# Antibody substitutions at the surface of an Aliivibrio ferredoxin-type protein

The starting design is an antibody Fv set against a 2Fe-2S ferredoxin-type domain-containing protein from Aliivibrio. All structures and binding changes described here come from computation, and none has been checked by experiment.

Target sequence: MANLEIDMEKNQFLHEIETKESSNIPYGCRKGVCGQCVVELNDHHNVLKPKTEDEKIILSVIGRNKENHRLACTCESIKSGKIFIDLI

Starting design: VH: DVQLQESGPSLVKPSQTLSLTCSVTGDSHFPNFRSWIRKFPGNRLEYMGYVIYGGRPDYNPSLKSRISITRDTSKNQYYLDLNSVTTEDTATYYCANLADFYWGQGTLVTVSA VL: DIVLTQSPATLSVTPGNSVSLSCRASQSLDDDLHWYQQKSHESPRLLIKFASSLQSGIPSRFSGSGSGTDFTLSINSVETEDFGMYFCQQLDELPFTFGGGTKLEIK

Co-folded model of the target and the binder:
């Protein structure tokens, strides 16, 4: 289980970040429709936009819809900050 | 508009494999999620499983290794194979997209000697 | 597996009156509970998604409430077209499960 710390800038998509840490995120379709990129994500400082209805639907149908589950490929920041990702 | 249409035999003998096809037409917002659900006599609904293109399928543990759900990427179709059926598998079978909440019309399959 | 218990099993109502249907879950679903209507010889029709979100094209006399383990579908001023079966479904945890249904019938 890998813990990733990702530094985000304002108005940035998580999938745009190409660091050693971010290369471990299991991207698939990169369109938020396949569920492969699901991660456990801690965003205590509200760096990211909240889940959209579409993201919630996908998380639901793959059975991974806990509060800290996110589709990494759809995550976009609203401010600069650090987020913490646990790979599933 | 999205339409799902089940097709296959209406009568299957015990111990045989029940094989159904779902044909999909139209554009879906979530086109990669494909599932099968059945309704038994007495109105009990049972989720059977899904397949997702590019991802891992999921099967209801109650069906264990009897079930296979597959997809033909060149035809808007996906399939249910249920092995070793018994009369307890008599049900109306629906294909459905649970991400878009669309269901087919259902097809009754009777398992009888 | 998550068990969804619907009550009552049958609900008789005179058109024009209002009713409430219950769905209880064996564990918290947060809001990942969805309501369907199914009339004889028809496929299920989604009414409410995520406990309270009315599906497009569904009359506003339908509404959903609840979270966690206790969920309610309400129908204000029942119309004759509303009679049939109602099911809840959870999508919180695999395998997905359905409630046993409530039959809404004319009194």
């Amino acid at each position: 289980m890998a813990n990733l710390e990702i530094d985000m800038e304002k108005n940035q998509f998580l999938h745009e970040i190409e660091t050693k840490e971010s290369s471990n995120i299991p991207y698939g379709c990169r369109k938020g429709v396949c569920g492969q990129c699901v991660v456990e994500l801690n965003d205590h400082h509200n760096v990211l936009k909240p889940k959209t209805e579409d993201e919630k639907i996908i998380l639901s149908v793959i059975g991974r819809n806990k509060e800290n589950h996110r589709l990494a490929c759809t995550c976009e920041s609203i401010k600069s900050g650090k987020i913490f990702i646990d790979l599933i | 508009d999205v339409q799902l249409q089940e097709s296959g035999p209406s009568l299957v003998k015990p111990s045989q494999t029940l094989s159904l096809t779902c044909s999909v037409t139209g554009d879906s917002h979530f086109p990669n999620f494909r599932s099968w659900i059945r309704k038994f006599p007495g109105n009990r609904l049972e989720y059977m499983g899904y397949v997702i293109y590019g991802g891992r399928p999921d099967y209801n543990p109650s069906l264990k290794s009897r079930i296979s759900i597959t997809r033909d990427t060149s035809k808007n179709q996906y399939y249910l194979d249920l092995n070793s059926v018994t009369t307890e598998d008599t049900a109306t079978y629906y294909c459905a997209n649970l991400a878009d909440f669309y269901w087919g019309q259902g097809t009754l399959v009777t398992v009888s000697a | 597996d998550i068990v969804l218990t619907q009550s009552p099993a049958t609900l008789s109502v005179t058109p024009g009156n209002s009713v409430s249907l219950s769905c209880r879950a064996s564990q918290s679903l947060d809001d990942d509970l969805h309501w369907y209507q199914q009339k004889s010889h028809e496929s299920p029709r989604l009414l409410i998604k995520f406990a309270s979100s009315l599906q497009s094209g569904i009359p506003s006399r339908f509404s959903g409430s609840g979270s966690g383990t206790d969920f309610t579908l309400s129908i204000n001023s029942v119309e004759t077209e509303d009679f049939g079966m109602y099911f809840c479904q959870q999508l919180d945890e695999l395998p997905f499960t359905f409630g046993g249904g409530t039959k809404l019938e004319i009194k």

Binder residues are marked VH or VL and numbered sequentially along each chain, without an antibody numbering scheme.

The Fv sits on a target helix. VH F30, F33, Y50 and A99 cover its hydrophobic patch of I57, I58, V61 and I62, while VH H29 hydrogen-bonds to target D54. VL F50, L91 and F96 pack around target K56, S60 and V61. VL D31 forms a salt bridge with target K56, and VL D32 hydrogen-bonds to target S60 and N65.

Each variant is built from and compared with the reference, the best design so far.

## VH A to S at position 99; VL D to E at position 31 and L to A at position 94

Q: VH A99 packs against target V61, VL D31 pairs with target K56, and VL L94 grazes target I62 and G63. What happens when all three change?

A: The variant is predicted to diminish binding, and it has no reliable pose. Serine may be too polar beside target V61, but the substitutions cannot be judged separately.

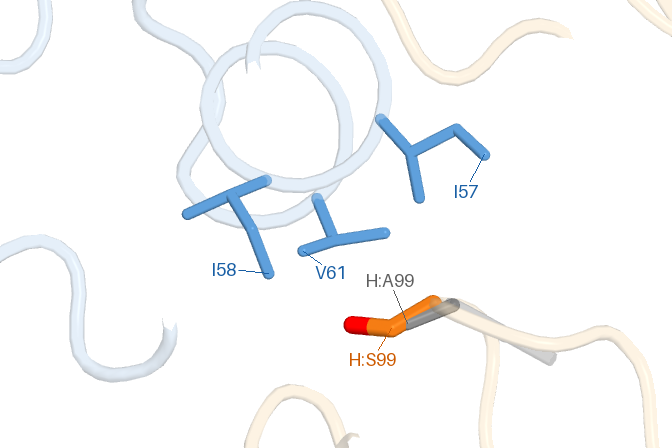
VH A to S at position 99, overlaid on the reference pose near target I57, I58 and V61, with the old side chain gray, the new one orange and target residues blue. Each close-up shows one of several predicted models, with close polar atoms joined by dashes; the description keeps to bonds found in a majority of the models.

## VH A to D at position 99

Q: The methyl group of VH A99 rests on target V61. How does a carboxylate fare there?

A: The modelled interaction gets weaker, and the binder's placement becomes uncertain. Pressing a charge against a hydrophobic patch probably costs it water without supplying a partner.

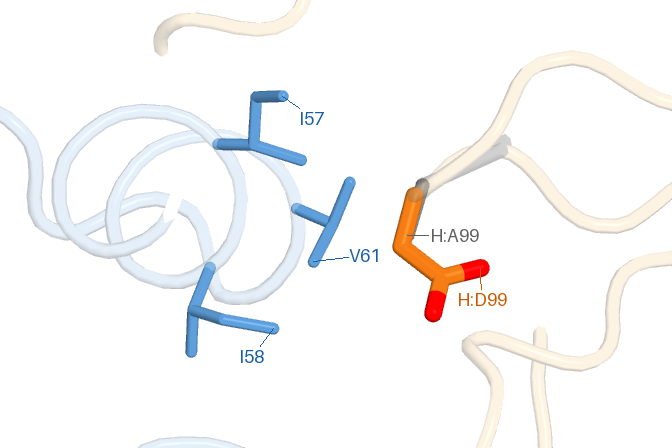
VH A to D at position 99, overlaid on the reference pose near target I57, I58 and V61.

## VH A to V at position 99; VL D to G at position 31 and D to N at position 92

Q: VH A99 touches target V61, VL D31 pairs with target K56, and VL D92 brushes target G63, N65 and K66. What follows from enlarging the alanine and removing both charges?

A: This is expected to be a weaker binder, with no dependable pose. All three replacements for VH A99 are larger than alanine, so space may be tight, though only aspartate is tested alone.

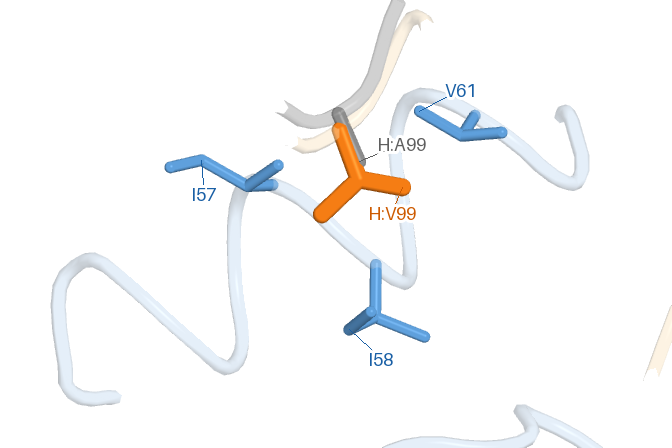
VH A to V at position 99, beside target I57, I58 and V61.

## VL L to V at position 91

Q: VL L91, in CDR-L3, packs on target S60 and hydrogen-bonds to it through the backbone. What does a shorter side chain do?

A: It is predicted to boost binding greatly, and the variant becomes the reference. VL V91 makes backbone hydrogen bonds to both target S60 and N65.

The wider interface shifts too. VH F30 trades target I57 for V33, VH F101 picks up target I57, and VL K49 reaches target E53, while VL D32 and F50 lose target S60. The smaller residue probably lets the Fv settle more comfortably against the helix.

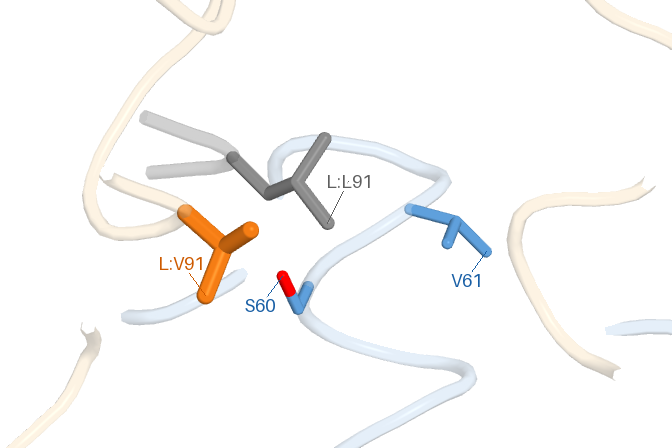
VL L to V at position 91, beside target S60 and V61.

## VH F to I at position 30 and Y to W at position 50; VL L to M at position 94

Q: VH F30 covers target V33, D54 and I58, VH Y50 skims target V61 and I62, and VL L94 lies on target G63. How do different hydrophobic shapes compare?

A: The modelled interaction weakens. VH I30 keeps target V33 and I58 but loses D54, and VL M94 makes no lasting contact. New packing by VH W50 on target I62 and VL V91 on target S60 apparently fails to compensate.

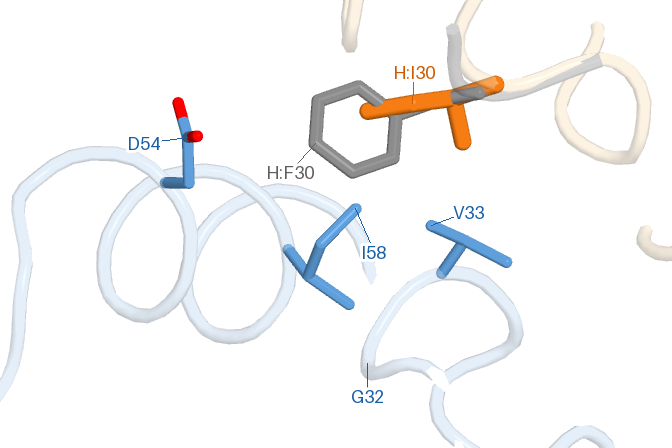
VH F to I at position 30, with target G32, V33, D54 and I58.

## VL L to F at position 94

Q: VL L94 packs on target G63, just past the helix. What does an aromatic ring do here?

A: It is predicted to diminish binding. VL F94 holds no steady contact, although VH Y53 gains target C34 and VL V91 gains target S60. Since methionine also loses target G63, leucine's shape may suit this spot better than hydrophobic bulk in general.

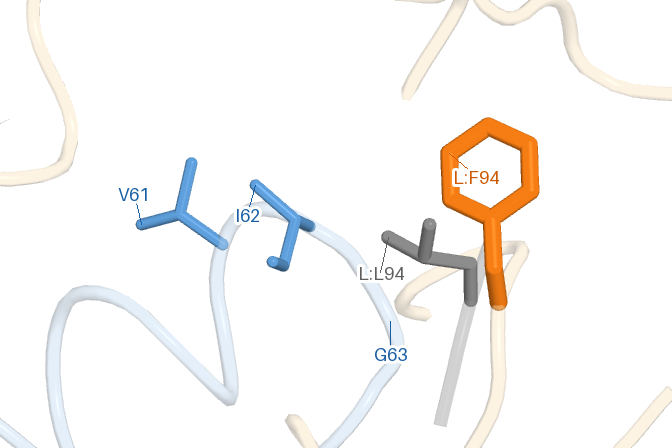
VL L to F at position 94, near target V61, I62 and G63.

## VH F to G at position 33; VL K to L at position 49 and F to Y at position 50

Q: VH F33 spans target C34, I58, V61 and I62. VL K49, a framework residue, forms a salt bridge with target E53, and VL F50 covers target E53, K56 and I57. What is their joint replacement worth?

A: The variant is expected to be a much weaker binder and cannot be placed with confidence. Removing a central ring and a charge pair could both be costly, but no single cause is isolated.

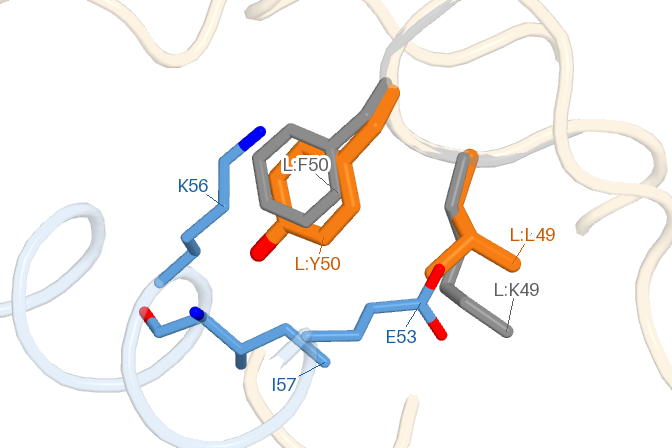
VL F to Y at position 50 and K to L at position 49, overlaid on the reference pose near target E53, K56 and I57.

## VH F to N at position 30

Q: VH F30 touches target V33, D54 and I58. How does a small polar amide compare?

A: Predicted binding is about the same, so the reference stays. VH N30 keeps only target I58, while VL V91 gains packing on target S60. The ring's other contacts seem to contribute little.

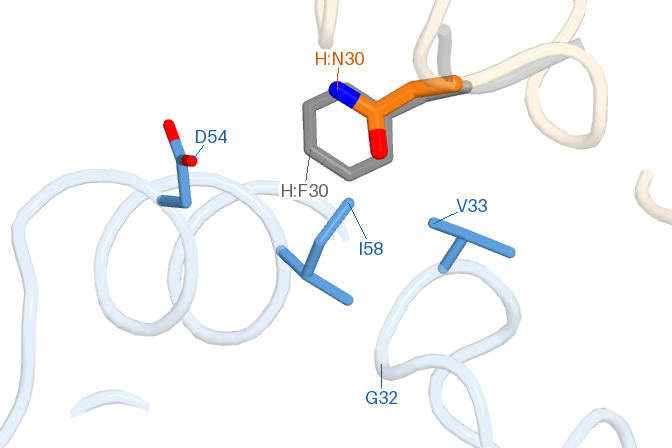
VH F to N at position 30, with target G32, V33, D54 and I58.

## VL D to Q at position 31

Q: VL D31 forms a salt bridge with target K56. What happens without its charge?

A: The modelled interaction hardly changes, and the substitution is not kept. VL Q31 has no stable contact. The salt bridge may be exposed to water, which would offset much of its benefit.

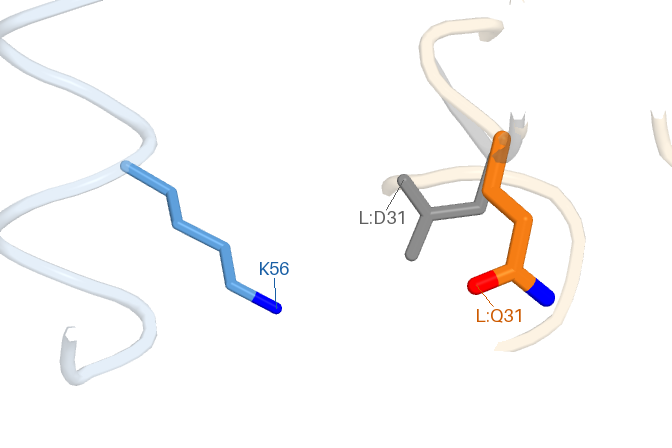
VL D to Q at position 31, near target K56.

## VH Y to F at position 50; VL D to S at position 31 and V to Y at position 91

Q: VH Y50 lightly touches target V61 and I62, VL D31 pairs with target K56, and the VL V91 backbone bonds to target S60 and N65. How does this combination fare?

A: It is predicted to diminish binding sharply, leaving no trustworthy pose. Crowding by VL Y91 is a plausible cause, since valine outperforms the larger leucine there, but the other substitutions may contribute.

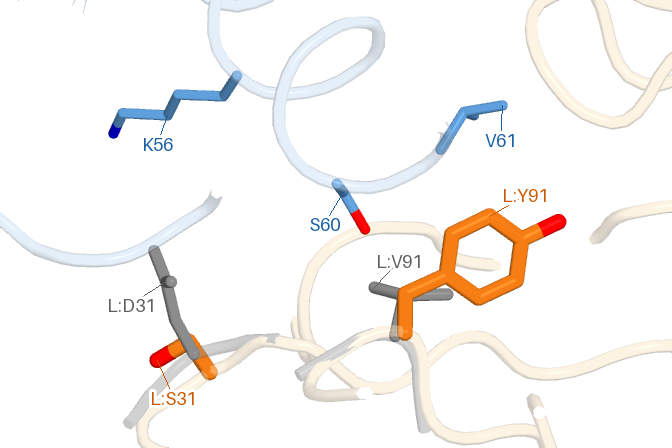
VL V to Y at position 91 and D to S at position 31, with target K56, S60 and V61.

## VL F to H at position 96

Q: VL F96 packs against target S60 and V61. What does a smaller, polar ring do?

A: The modelled interaction gets stronger, making this the new reference. VL H96 still packs on target V61 and adds a hydrogen bond to the backbone of target S60. Histidine probably suits the spot because it offers both a flat face and a hydrogen-bonding nitrogen. Elsewhere, VH I52 gains target C34, VL V91 packs on target S60, and VL L94 reaches target I62.

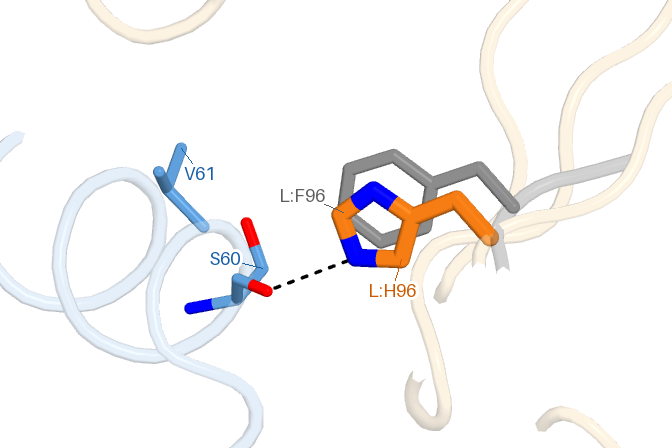
VL F to H at position 96, beside target S60 and V61.

## VH F to L at position 30 and Y to R at position 50; VL K to R at position 49

Q: VH F30 lies on target V33, D54 and I58, VH Y50 packs on target I62, and VL K49 pairs with target E53. What do a leucine and two arginines bring?

A: A far weaker binder is expected. VL R49 keeps the salt bridge and VH R50 hydrogen-bonds to the backbone of target V61 and I62, but VH L30 loses steady contact. VH H29 also lets go of target D54, VH I52 of target C34, and VL L94 of target I62. A long, charged side chain beside the hydrophobic patch may disturb the fit, though it is not tested alone.

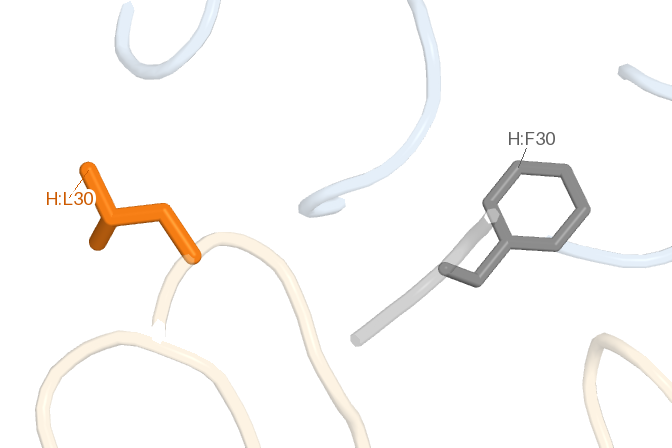
VH F to L at position 30, with the reference binder overlaid on the variant's pose and no target residue near enough to draw.

## VH N to V at position 32

Q: VH N32, in CDR-H1, has no steady target contact. What difference does valine make?

A: Predicted binding stays roughly level, and the reference stands. VH V32 packs on target C34 while VH I52 loses it, so one contact appears simply to replace another.

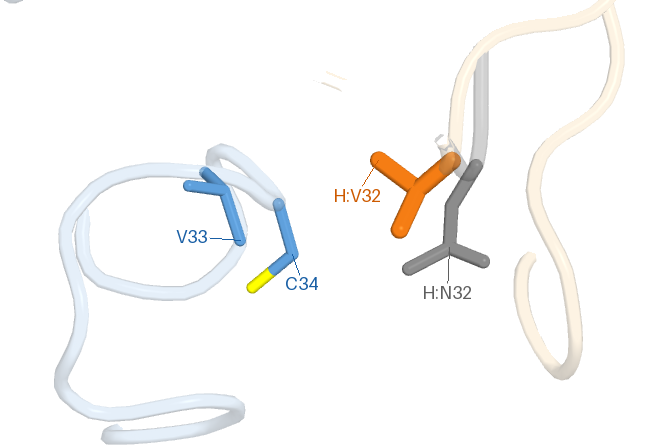
VH N to V at position 32, near target V33 and C34.

## VH F to V at position 33

Q: VH F33 touches target C34, I58, V61 and I62. How does a compact hydrophobic residue compare?

A: The substitution is predicted to diminish binding. VH V33 keeps the other contacts but misses target I58, and VH H29 and F30 both lose target D54. VH F30 also exchanges target V33 for K31, VH L98 gains target V61, and VH Y50 bonds to the backbone of target I62. The ring's reach probably helps hold CDR-H1 in place, consistent with the earlier glycine variant.

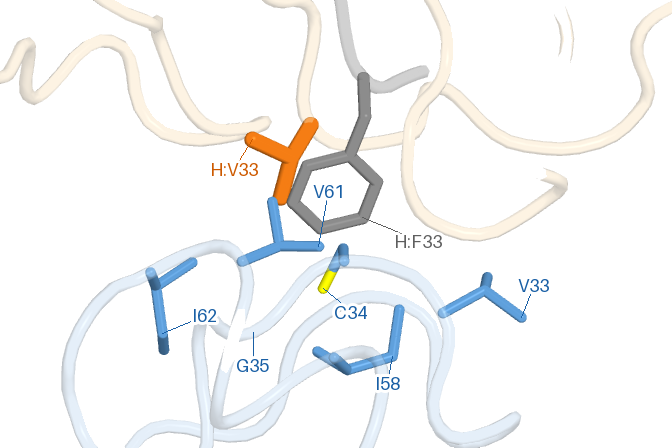
VH F to V at position 33, with target V33, C34, G35, I58, V61 and I62.

## VL D to A at position 31

Q: VL D31 still pairs with target K56. What if only a methyl group remains?

A: The modelled interaction is essentially unchanged, and aspartate stays. VL A31 makes no persistent contact. Together with glutamine, this suggests that the salt bridge is dispensable and that earlier combinations altering it suffer mainly from their other substitutions.

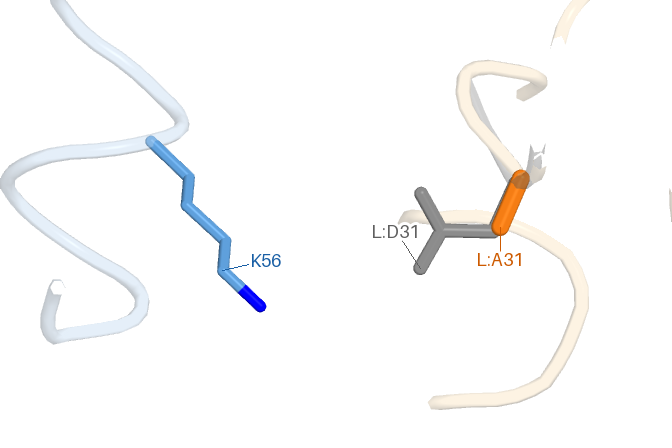
VL D to A at position 31, near target K56.

## VH I to F at position 52; VL F to V at position 50 and L to E at position 94

Q: VH I52 touches target C34, VL F50 covers target E53, K56 and I57, and VL L94 packs on target I62 and G63. What results from changing all three?

A: The modelled interaction gets much weaker, and no convincing pose emerges. Valine may cover too little of the helix, and glutamate may sit poorly beside target I62, but these effects cannot be separated.

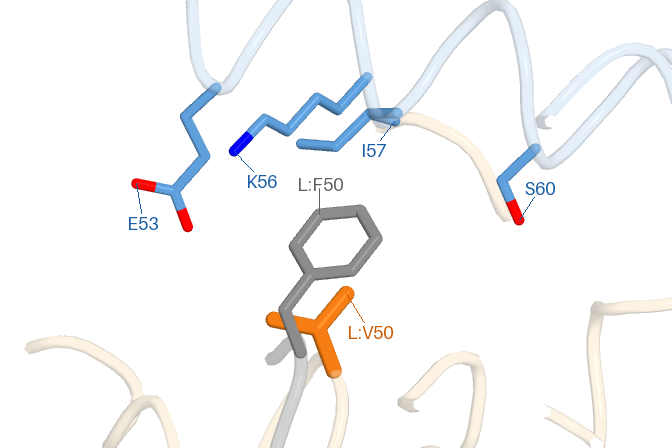
VL F to V at position 50, with target E53, K56, I57 and S60.

## VH R to S at position 34 and Y to V at position 50; VL D to H at position 32

Q: VH R34 has no steady target contact, VH Y50 packs on target I62, and VL D32 hydrogen-bonds to target N65. How does the Fv respond?

A: It is expected to be a stronger binder, and all three substitutions enter the reference. VH S34 has no steady contact either, VH V50 just grazes target V61, and VL H32 packs on target N65.

VH I52 moves from target C34 to I62, which VH F33 releases. VH H29 swaps its hydrogen bond to target D54 for packing on target V33, and VH Y53 reaches target G35. Smaller VH side chains may allow this repacking, but the contacts do not show which substitution is responsible.

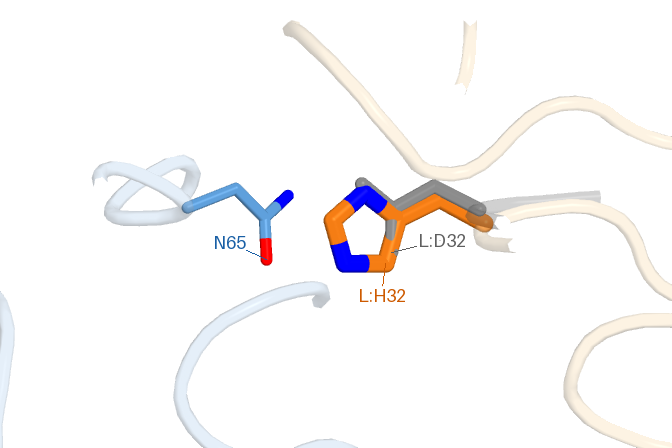
VL D to H at position 32, beside target N65.

## VH F to V at position 101

Q: VH F101, in CDR-H3, packs on target I57. What does valine do in its place?

A: It is predicted to diminish binding. VH V101 has no steady contact, and VH H29 loses target V33. Valine is probably too short to reach target I57.

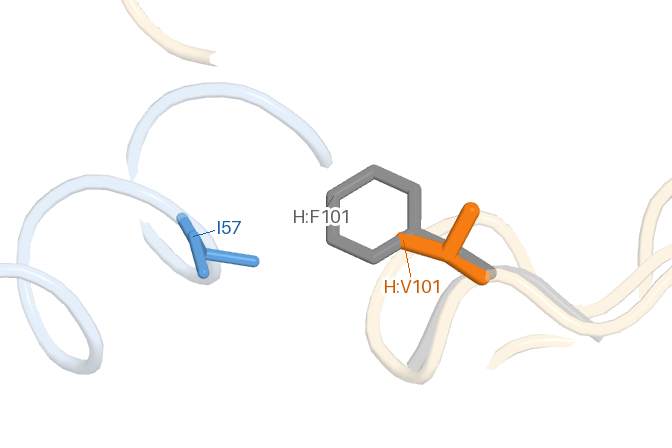
VH F to V at position 101, near target I57.

## The final design

The best design overall carries R to S at position 34 and Y to V at position 50 in VH. In VL it carries D to H at position 32, L to V at position 91 and F to H at position 96. It is expected to be a far stronger binder than the starting design, and its interface is modelled with confidence.

Final design: VH: DVQLQESGPSLVKPSQTLSLTCSVTGDSHFPNFSSWIRKFPGNRLEYMGVVIYGGRPDYNPSLKSRISITRDTSKNQYYLDLNSVTTEDTATYYCANLADFYWGQGTLVTVSA VL: DIVLTQSPATLSVTPGNSVSLSCRASQSLDDHLHWYQQKSHESPRLLIKFASSLQSGIPSRFSGSGSGTDFTLSINSVETEDFGMYFCQQVDELPHTFGGGTKLEIK

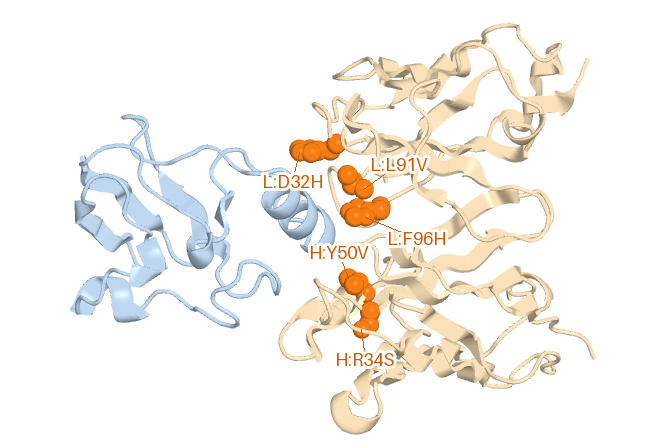
The whole final complex, with the target pale blue, the binder pale orange and side chains that differ from the start as orange spheres.

## What this target wants from a binder

The predictions favor hydrophobic cover over target I57, I58, V61 and I62. Phenylalanine does better than valine at VH 33 and VH 101, while alanine suits VH 99. VH I52 covers target I62, and VH H29, F30 and Y53 extend the interface onto the target loop from V33 to Q36.

Around target S60 and N65, the predictions favor compact side chains and backbone hydrogen bonds, with valine at VL 91 and histidine at VL 96. Leucine at VL 94 fits target G63. Near target E53, the final design retains the charge of VL K49 and the ring of VL F50, though neither is tested alone. VL 31 tolerates glutamine or alanine, and VH 30 tolerates asparagine.

The predictions argue against a negative charge at VH 99, extra bulk at VL 91 or VL 94, and trimming the rings that reach the target's hydrophobic patch.